# Redesigning a nanobody against an acyl carrier protein

Target, acyl carrier protein from Thermodesulfobacteriota: MGTLQNIFNNSLDEWVIMENKIKALFADVLQISSDQINDRSTPYTIEAWDSLNHLNLIASFEEEFSIDIDPEEIPLMMVSYLQFKTYILNKLG

Starting nanobody (both chains numbered sequentially): QVQLVESGGGLVQAEGSLRLSCLVSGDTEHVLILGWYRQAPGKQREFVARITFKDSIRYADSVRGRFTISKDNSKKTLYLQMGSLQPEDTAVYYCRLSTLDTYWGQGTQVTVSS

In silico complex, binder last:
């Protein structure tokens, strides 16, 4: 049965766990607490989210999730955490 | 804790085939990504292939069309079917599993002779 089975043990929580993994890595690169990050966060609300750290985020996510982030998308991913997260999720889906 | 054990490596002649296996044991709740990586002597570890919990598959360009990643959920095993092997595929191949944390296997040696 091709039931939706997850990658060994399908649970309703996998999408949530992936979002948590994304947030945890984001927070680790910026050296901030995960609870400071939400979908409305931007470089204006997160002081550590500057141009240099954004490039560090890109490199860390490419390595951790084994993805190639399109260069033209890199500035758009800095618009908000929601846009950053959504791009990553789309590359994994 | 999760443990990963690779097997199936060995010595094979160019153009030959091998099938690698990675047996996953321990706490397998919330597995998000399973993948294969390889490291040749003197080189950095490089991505080979991965499959996500949404069954999305990605291959490195160097192996696309020659290698196939697959899984068997009932056996908790990840596979890499490698065909048309060339000497440049010689490496230690590692299984990688991502939950909230990331786990690596010990690796299995693949040697392709000309």
């Amino acid at each position: 049965m091709g039931t939706l089975q997850n990658i060994f043990n399908n649970s309703l929580d996998e999408w949530v766990i992936m979002e948590n993994k994304i947030k945890a890595l984001f927070a680790d690169v910026l050296q901030i607490s995960s609870d400071q990050i939400n979908d409305r966060s931007t470089p204006y609300t997160i002081e550590a989210w500057d141009s240099l750290n954004h490039l560090n985020l890109i490199a860390s996510f490419e390595e951790e999730f084994s993805i190639d982030i399109d260069p033209e998308e890199i500035p758009l991913m800095m618009v908000s955490y929601l846009q950053f997260k959504t791009y990553i999720l789309n590359k994994l889906g | 804790q999760v443990q990963l054990v690779e097997s199936g490596g060995g010595l094979v002649q160019a153009e030959g085939s091998l099938r690698l296996s990675c047996l996953v044991s321990g706490d397998t709740e919330h597995v998000l990504i399973l993948g294969w990586y390889r490291q040749a002597p003197g080189k950095q570890r490089e991505f080979v292939a991965r499959i996500t919990f949404k069954d999305s598959i990605r291959y490195a360009d160097s192996v696309r069309g020659r290698f196939t990643i697959s899984k068997d959920n009932s056996k908790k095993t990840l596979y890499l079917q490698m065909g048309s092997l060339q000497p440049e595929d010689t490496a230690v191949y590692y299984c990688r599993l991502s939950t909230l944390d990331t786990y690596w296997g010990q690796g299995t040696q693949v040697t392709v002779s000309s």

All structures and outcomes here are model predictions, and none has been tested experimentally.

## Step 1

Q: Is the binder's Ile33→Val with Leu34→Pro predicted to be affinity-enhancing, affinity-reducing or affinity-neutral?

A: Strongly affinity-reducing, with no reliable binding pose. In CDR1, Ile33 packs against the target's Phe65, and Leu34 against its Ile7 and Phe8. Valine shortens the reach, while proline removes a backbone hydrogen-bond donor and may distort the chain.

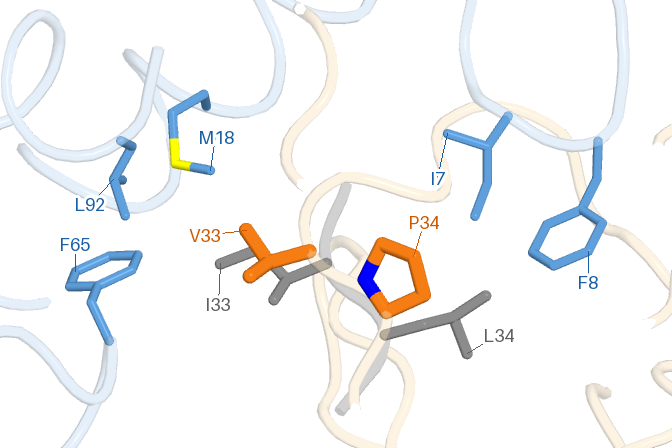
Ile33→Val and Leu34→Pro near the target's Ile7, Phe8 and Phe65, with old side chains gray, new ones orange and target residues blue. Only one of the repeated predictions is pictured each time, with dashes for its possible hydrogen bonds; only those that persist from model to model count as bonds in the text.

## Step 2

Q: Would Lys54→Arg with Asp101→Ser be a step backward for this binder?

A: No, a predicted step forward, and both substitutions are kept. In CDR2, Lys54 rests on the target's Trp15, and arginine touches its Gly93 too. Arginine's flat, charged tip may suit the aromatic ring. CDR3 position 101 only grazes the target's Lys21 either way, but neither substitution is tested alone.

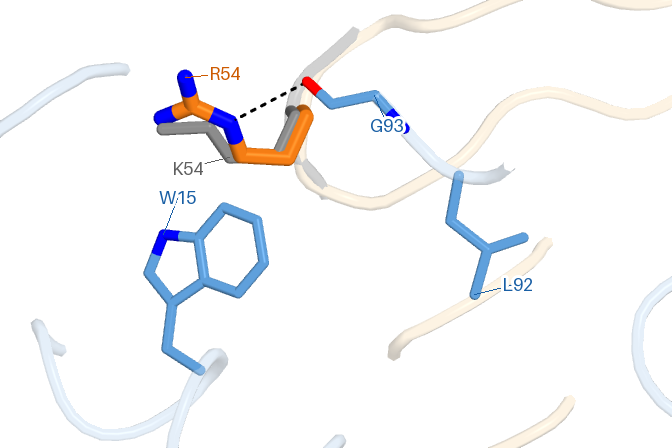
Lys54→Arg beside the target's Trp15, Leu92 and Gly93.

## Step 3

Q: What is the expected affinity change for Glu29→Tyr with Val31→Trp?

A: A large decrease from the best design so far, with no convincing pose. In CDR1, Glu29 has no lasting target contact, and Val31 only brushes the target's Phe8 and Glu14. Two bulky rings may crowd or reshape the loop.

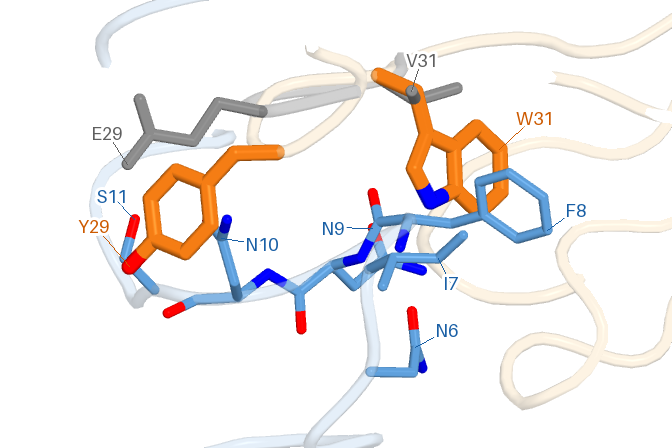
Val31→Trp and Glu29→Tyr, overlaid on the earlier pose, near target residues Asn6 to Ser11.

## Step 4

Q: Do Leu32→Val, Arg50→Leu and Arg54→Gln leave predicted binding intact?

A: No, they impair it severely, and the pose becomes uncertain. Leu32 in CDR1 packs against the target's Glu14, Ile17, Met18 and Lys21. In CDR2, Arg50 hydrogen-bonds to the backbone of the target's Lys91, which leucine's side chain cannot do, and Arg54 covers its Trp15 and Gly93. Losing both arginines is a plausible cause.

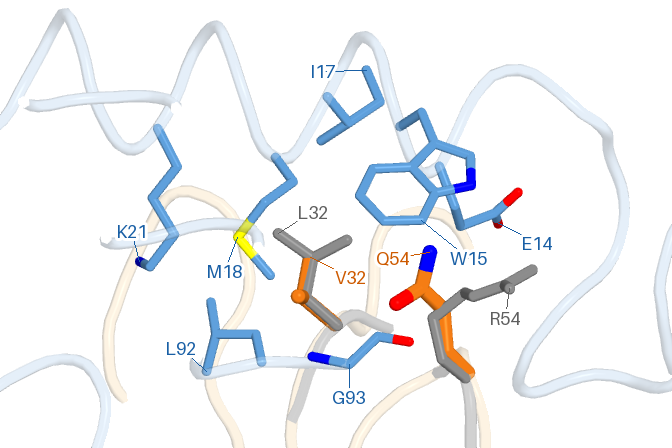
Leu32→Val and Arg54→Gln, overlaid on the earlier pose, with the target's Trp15, Ile17, Met18 and Gly93.

## Step 5

Q: If Arg50→Tyr, Phe53→Tyr and Ser98→Tyr went into the binder, would the modelled complex be more or less stable?

A: Much less stable, with no dependable pose. Phe53 in CDR2 sits against the target's Glu14, Trp15 and Met18, where an added hydroxyl may fit poorly. The other tyrosines replace Arg50, with its backbone bond, and little Ser98 in CDR3, which skims the target's Lys21 and Glu64.

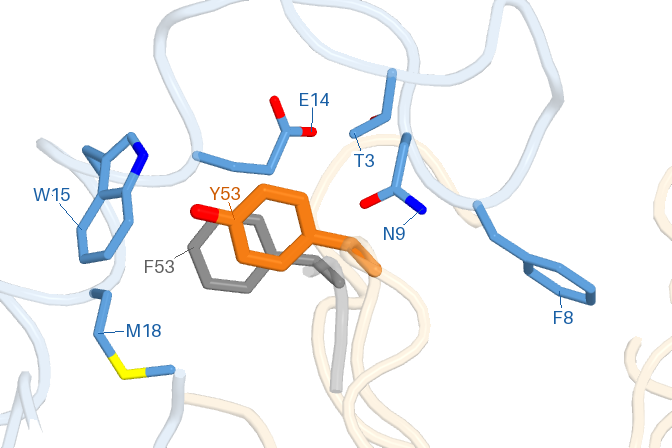
Phe53→Tyr, overlaid on the earlier pose, near the target's Glu14, Trp15 and Met18.

## Step 6

Q: Is the variant with Leu34→Ile and Arg58→Lys a weaker or stronger predicted partner for the target?

A: Apparently neither, so it is not adopted. Isoleucine touches the target's Ile7 and Phe8, where leucine now touches only Phe8. In CDR2, Lys58 loses arginine's packing on the target's Ser66 and Ile67 but keeps the Ser66 backbone bond and Asp68 salt bridge. Similar chemistry seems to do a similar job.

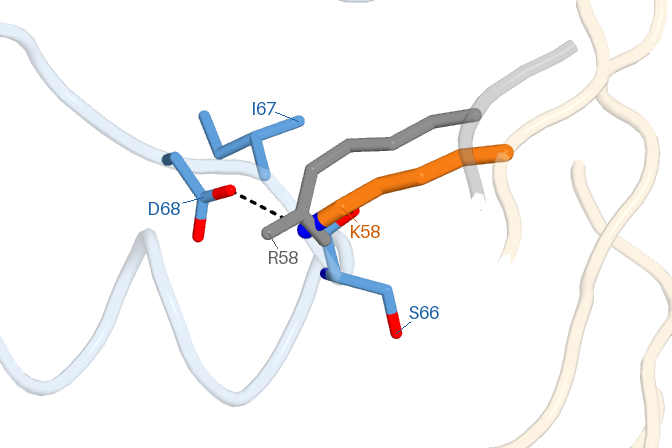
Arg58→Lys beside the target's Ser66, Ile67 and Asp68.

## Step 7

Q: How would you categorise the predicted effect of Ile33→Leu, Arg54→Lys and Ser101→Asp?

A: Affinity-reducing. Ile33 lies against the target's Met18 and Phe65, and leucine keeps only Phe65. The other substitutions undo step 2: Asp101 makes no lasting contact, while Lys54 reaches the target's Asn10, Trp15 and Gly93. The lost Met18 packing may contribute, but the Gly93 contact evidently does not require arginine.

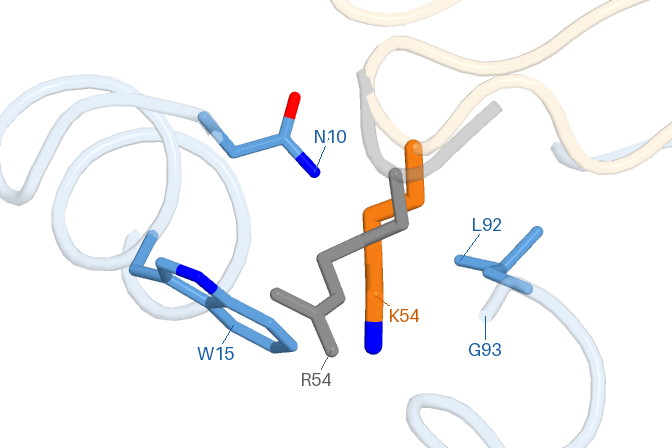
Arg54→Lys with the target's Asn10, Trp15 and Gly93.

## Step 8

Q: Would Phe53→Leu, Arg58→Tyr and Leu100→Arg set this binder back?

A: Yes, predicted binding worsens sharply, and no trustworthy pose emerges. The ring on the target's Trp15 and Met18 goes, as does the charge paired with its Asp68. In CDR3, Leu100 packs against the target's Asn20 and Lys21, and arginine there could be repelled by that lysine.

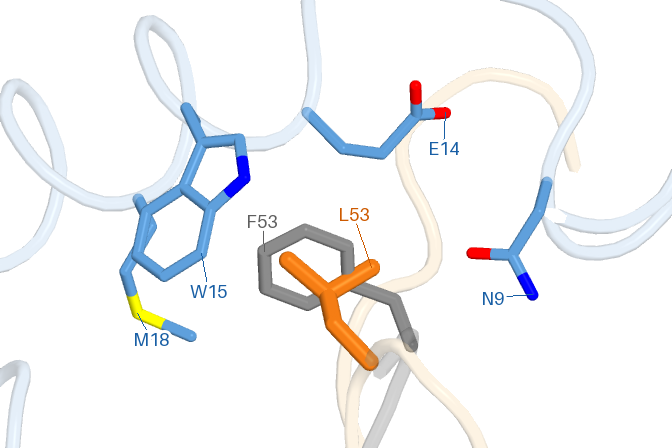
Phe53→Leu, overlaid on the earlier pose, near the target's Glu14, Trp15 and Met18.

## Step 9

Q: What affinity change is expected from Phe53→Val with Arg58→Gly?

A: A decrease. Val53 keeps the target's Glu14 but trades its Trp15 and Met18 for Ile7 and Asn10. Gly58 loses all of arginine's contacts, while the binder's Asp55 picks up the target's Gln5. Valine is probably too small to replace the ring, though the glycine may also cost something.

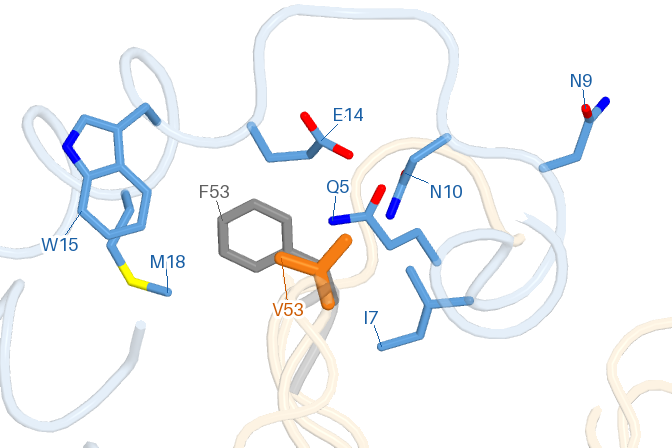
Phe53→Val among the target's Ile7, Asn10, Glu14, Trp15 and Met18.

## Step 10

Q: Does predicted binding survive Thr52→Ile with Arg96→Lys?

A: No, it is badly impaired, leaving no credible pose. Thr52 in CDR2 packs on the target's Leu92 and hydrogen-bonds to its backbone, and isoleucine has no hydroxyl to offer. Arg96 in CDR3 holds the target's Glu64 by a salt bridge and a backbone bond. Lysine keeps the charge but may not manage both.

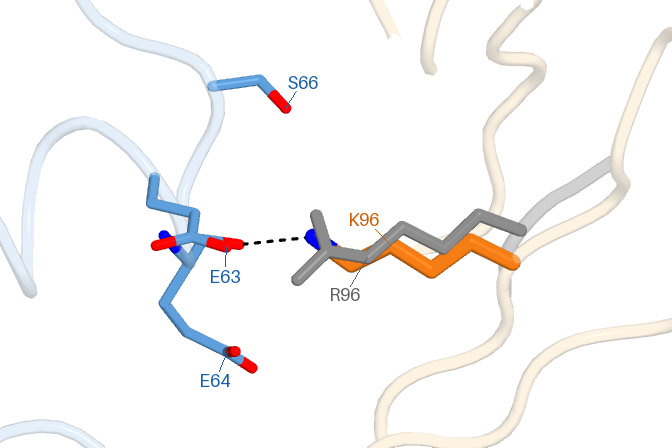
Arg96→Lys near the target's Glu63, Glu64 and Ser66.

## Step 11

Q: With Thr52→Asn and Ser98→Gly, would the modelled complex be more or less stable?

A: Far less stable, and its pose is unreliable. Asparagine can hydrogen-bond, but it lacks threonine's branched shape against the target's Leu92. Ser98 makes only glancing contacts, so any harm from glycine may come from loosening CDR3.

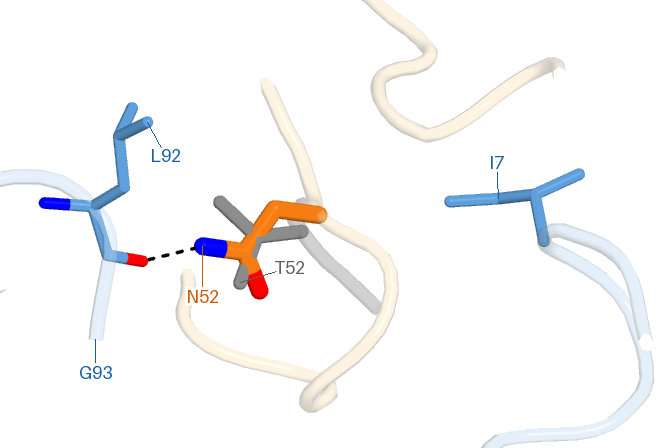
Thr52→Asn near the target's Leu92 and Gly93.

## Step 12

Q: Do His30→Arg, Leu34→Ala and Phe53→His make a weaker or stronger predicted partner?

A: Much weaker, it appears, with no settled pose. His30 in CDR1 packs on the target's Asp13 and Ile17 and hydrogen-bonds to its Glu14, an arrangement arginine may not copy. Alanine shrinks the side chain beside the target's Phe8, and His53 brings a more polar ring to its Trp15 and Met18.

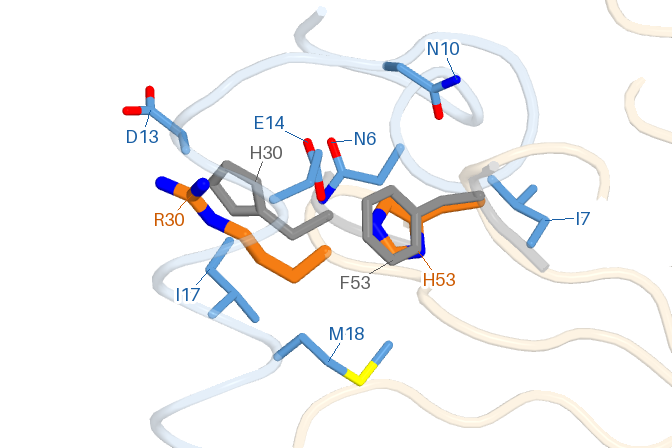
His30→Arg and Phe53→His near the target's Asp13, Glu14, Ile17 and Met18.

## Step 13

Q: Is Phe53→Met with Arg54→Pro predicted to enhance affinity, reduce it or leave it alone?

A: To reduce it greatly, without a clear pose. Both original residues lean on the target's Trp15. Methionine is hydrophobic but has no flat ring, and proline may bend CDR2 as well as removing arginine's reach.

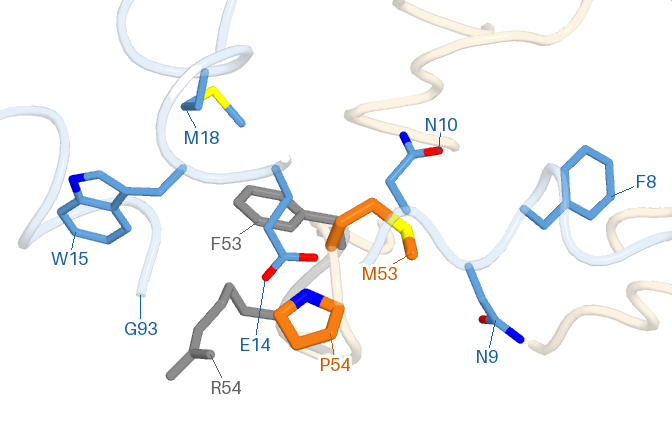
Phe53→Met and Arg54→Pro near the target's Trp15, Met18 and Gly93.

## Step 14

Q: Would Leu32→Val, Arg58→Asn and Leu100→Ile be a step backward?

A: No, a predicted step forward, and all three are kept. Val32 holds the target's Glu14, Ile17 and Met18 but releases its Lys21. Ile100 retains leucine's packing on the target's Asn20 and Lys21 and the backbone bond to Lys21. Asn58 gives up the salt bridge and only brushes the target's Leu92.

The pose shifts. The binder's Arg50 now bonds to the backbone of the target's Phe65 and Ser66, and framework Tyr37 packs on that serine, while the binder's Thr52 loses its bond to the target's Leu92. This reseating may explain the gain. It also suggests that Val32 alone does not explain step 4.

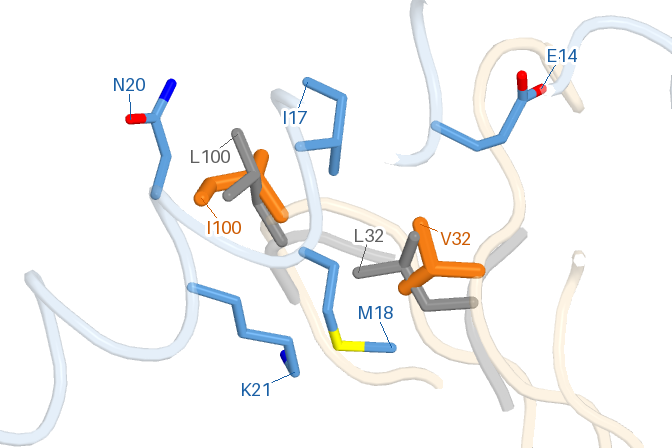
Leu32→Val and Leu100→Ile with the target's Glu14, Ile17, Met18, Asn20 and Lys21.

## Step 15

Q: What is the expected affinity change for His30→Arg with Asp55→Gly?

A: A decrease from the best design so far. Arg30 keeps histidine's contact with the target's Ile17 and turns packing on its Asp13 into a salt bridge. In CDR2, Gly55 just touches the target's Gln5, where aspartate has no lasting contact. The contacts do not explain the decline, though glycine could loosen the loop.

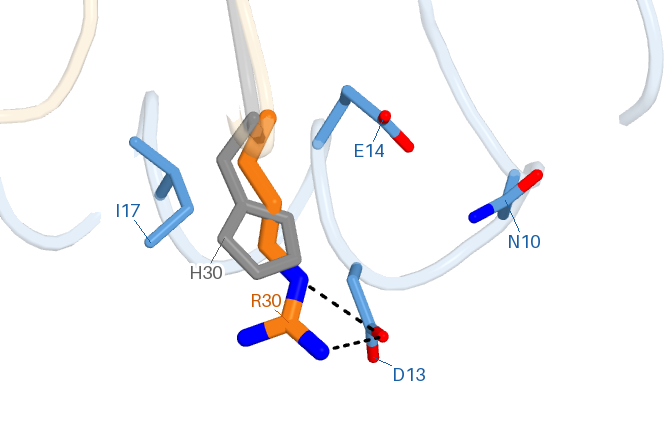
His30→Arg beside the target's Asp13, Glu14 and Ile17.

## Step 16

Q: Do Glu29→Lys and Leu34→Tyr leave predicted binding intact?

A: Yes, and they improve it, so both are kept. Position 29 stays out of steady contact, Tyr34 drops leucine's packing on the target's Phe8, and the binder's Thr52 gains packing on its Leu92. The contacts explain little here. Lysine might suit the acidic target better, or tyrosine might help shape the binder.

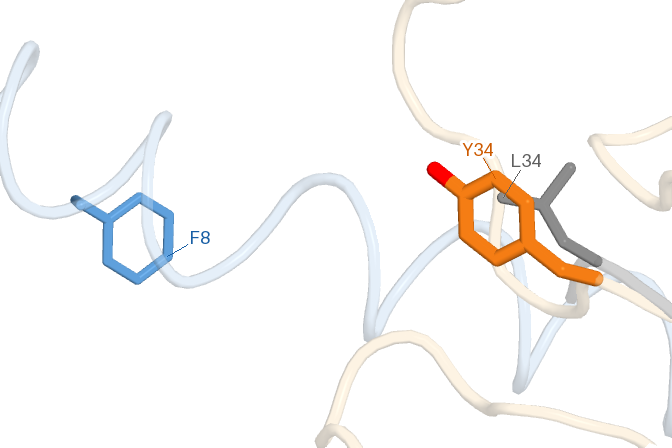
Leu34→Tyr with the target's Phe8.

## Step 17

Q: Would Ile33→Pro with Arg54→Ser make the modelled complex more or less stable?

A: Much less stable, with no well-defined pose. Proline replaces the side chain spanning the target's Met18 and Phe65 and may distort CDR1. Serine is probably too short to cover the target's Trp15 and Gly93.

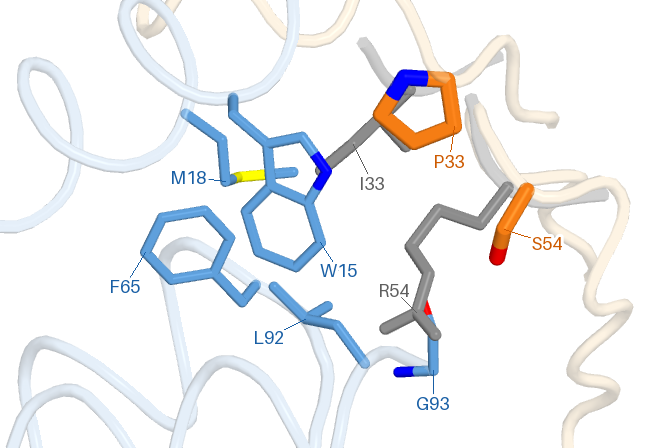
Arg54→Ser and Ile33→Pro, overlaid on the earlier pose, near the target's Trp15, Met18, Phe65 and Gly93.

## Step 18

Q: Is the variant with Arg50→Lys and Ser98→Glu a weaker or stronger predicted partner?

A: Far weaker, it appears, and the pose is in doubt. Arg50 bonds to the backbone of the target's Phe65 and Ser66 and packs on its Leu92, which lysine's single amino group may not reproduce. Ser98 rests on the target's Lys21. Glutamate could pair with that charge but may crowd the site or be repelled by the target's Glu64.

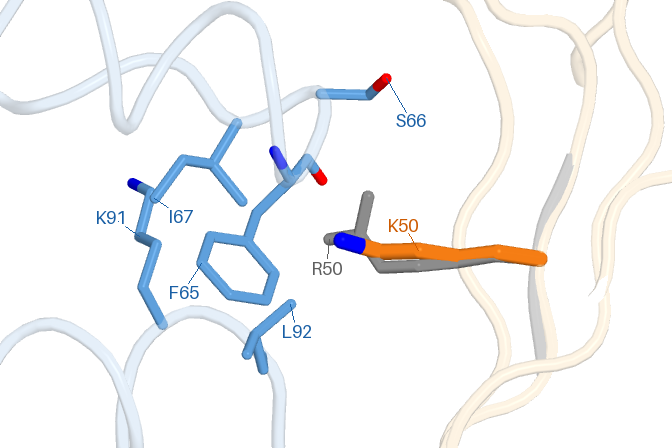
Arg50→Lys, overlaid on the earlier pose, near the target's Phe65, Ser66 and Leu92.

## The final design

The best design comes from step 16 and carries Glu29→Lys, Leu32→Val, Leu34→Tyr, Lys54→Arg, Arg58→Asn, Leu100→Ile and Asp101→Ser. It is predicted to bind far better than the start, with moderate confidence in its interface.

Final sequence: QVQLVESGGGLVQAEGSLRLSCLVSGDTKHVVIYGWYRQAPGKQREFVARITFRDSINYADSVRGRFTISKDNSKKTLYLQMGSLQPEDTAVYYCRLSTISTYWGQGTQVTVSS

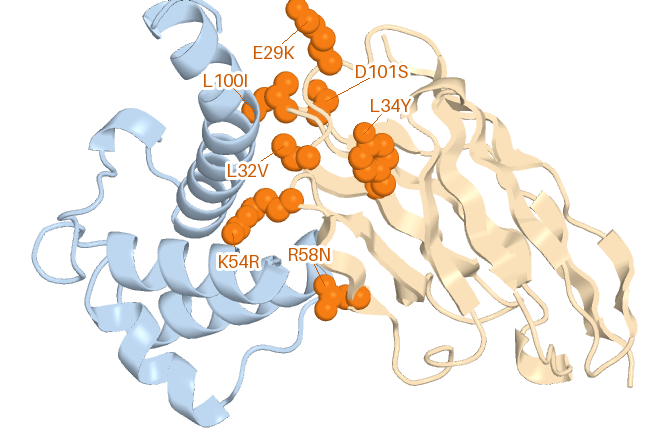
The final complex, with the target pale blue, the binder pale orange and side chains that differ from the start as orange spheres.

## What this target wants

The predictions favor hydrophobic packing on the target's Trp15, Ile17, Met18 and Phe65, supplied by the binder's Val32, Ile33 and Phe53, with His30 and Arg54 alongside. They also favor polar anchors: the binder's Arg50 on the backbone of the target's Phe65 and Ser66, Arg96 on its Glu64, and small, hydroxyl-bearing Thr52 and Ser56 at its Leu92 and Gly93. Around the target's Lys21, they favor the binder's compact Ser98 and aliphatic Ile100, with backbone bonds from positions 99 and 100.

Contacts with the target's Phe8 and Asp68 appear dispensable. The predictions disfavor prolines at binder positions 33, 34 and 54, bulky rings at 29 and 31 together, and replacing Ile33, Arg50, Thr52, Phe53 or Arg96, even conservatively. Because substitutions always come in groups here, each single-position preference remains an inference.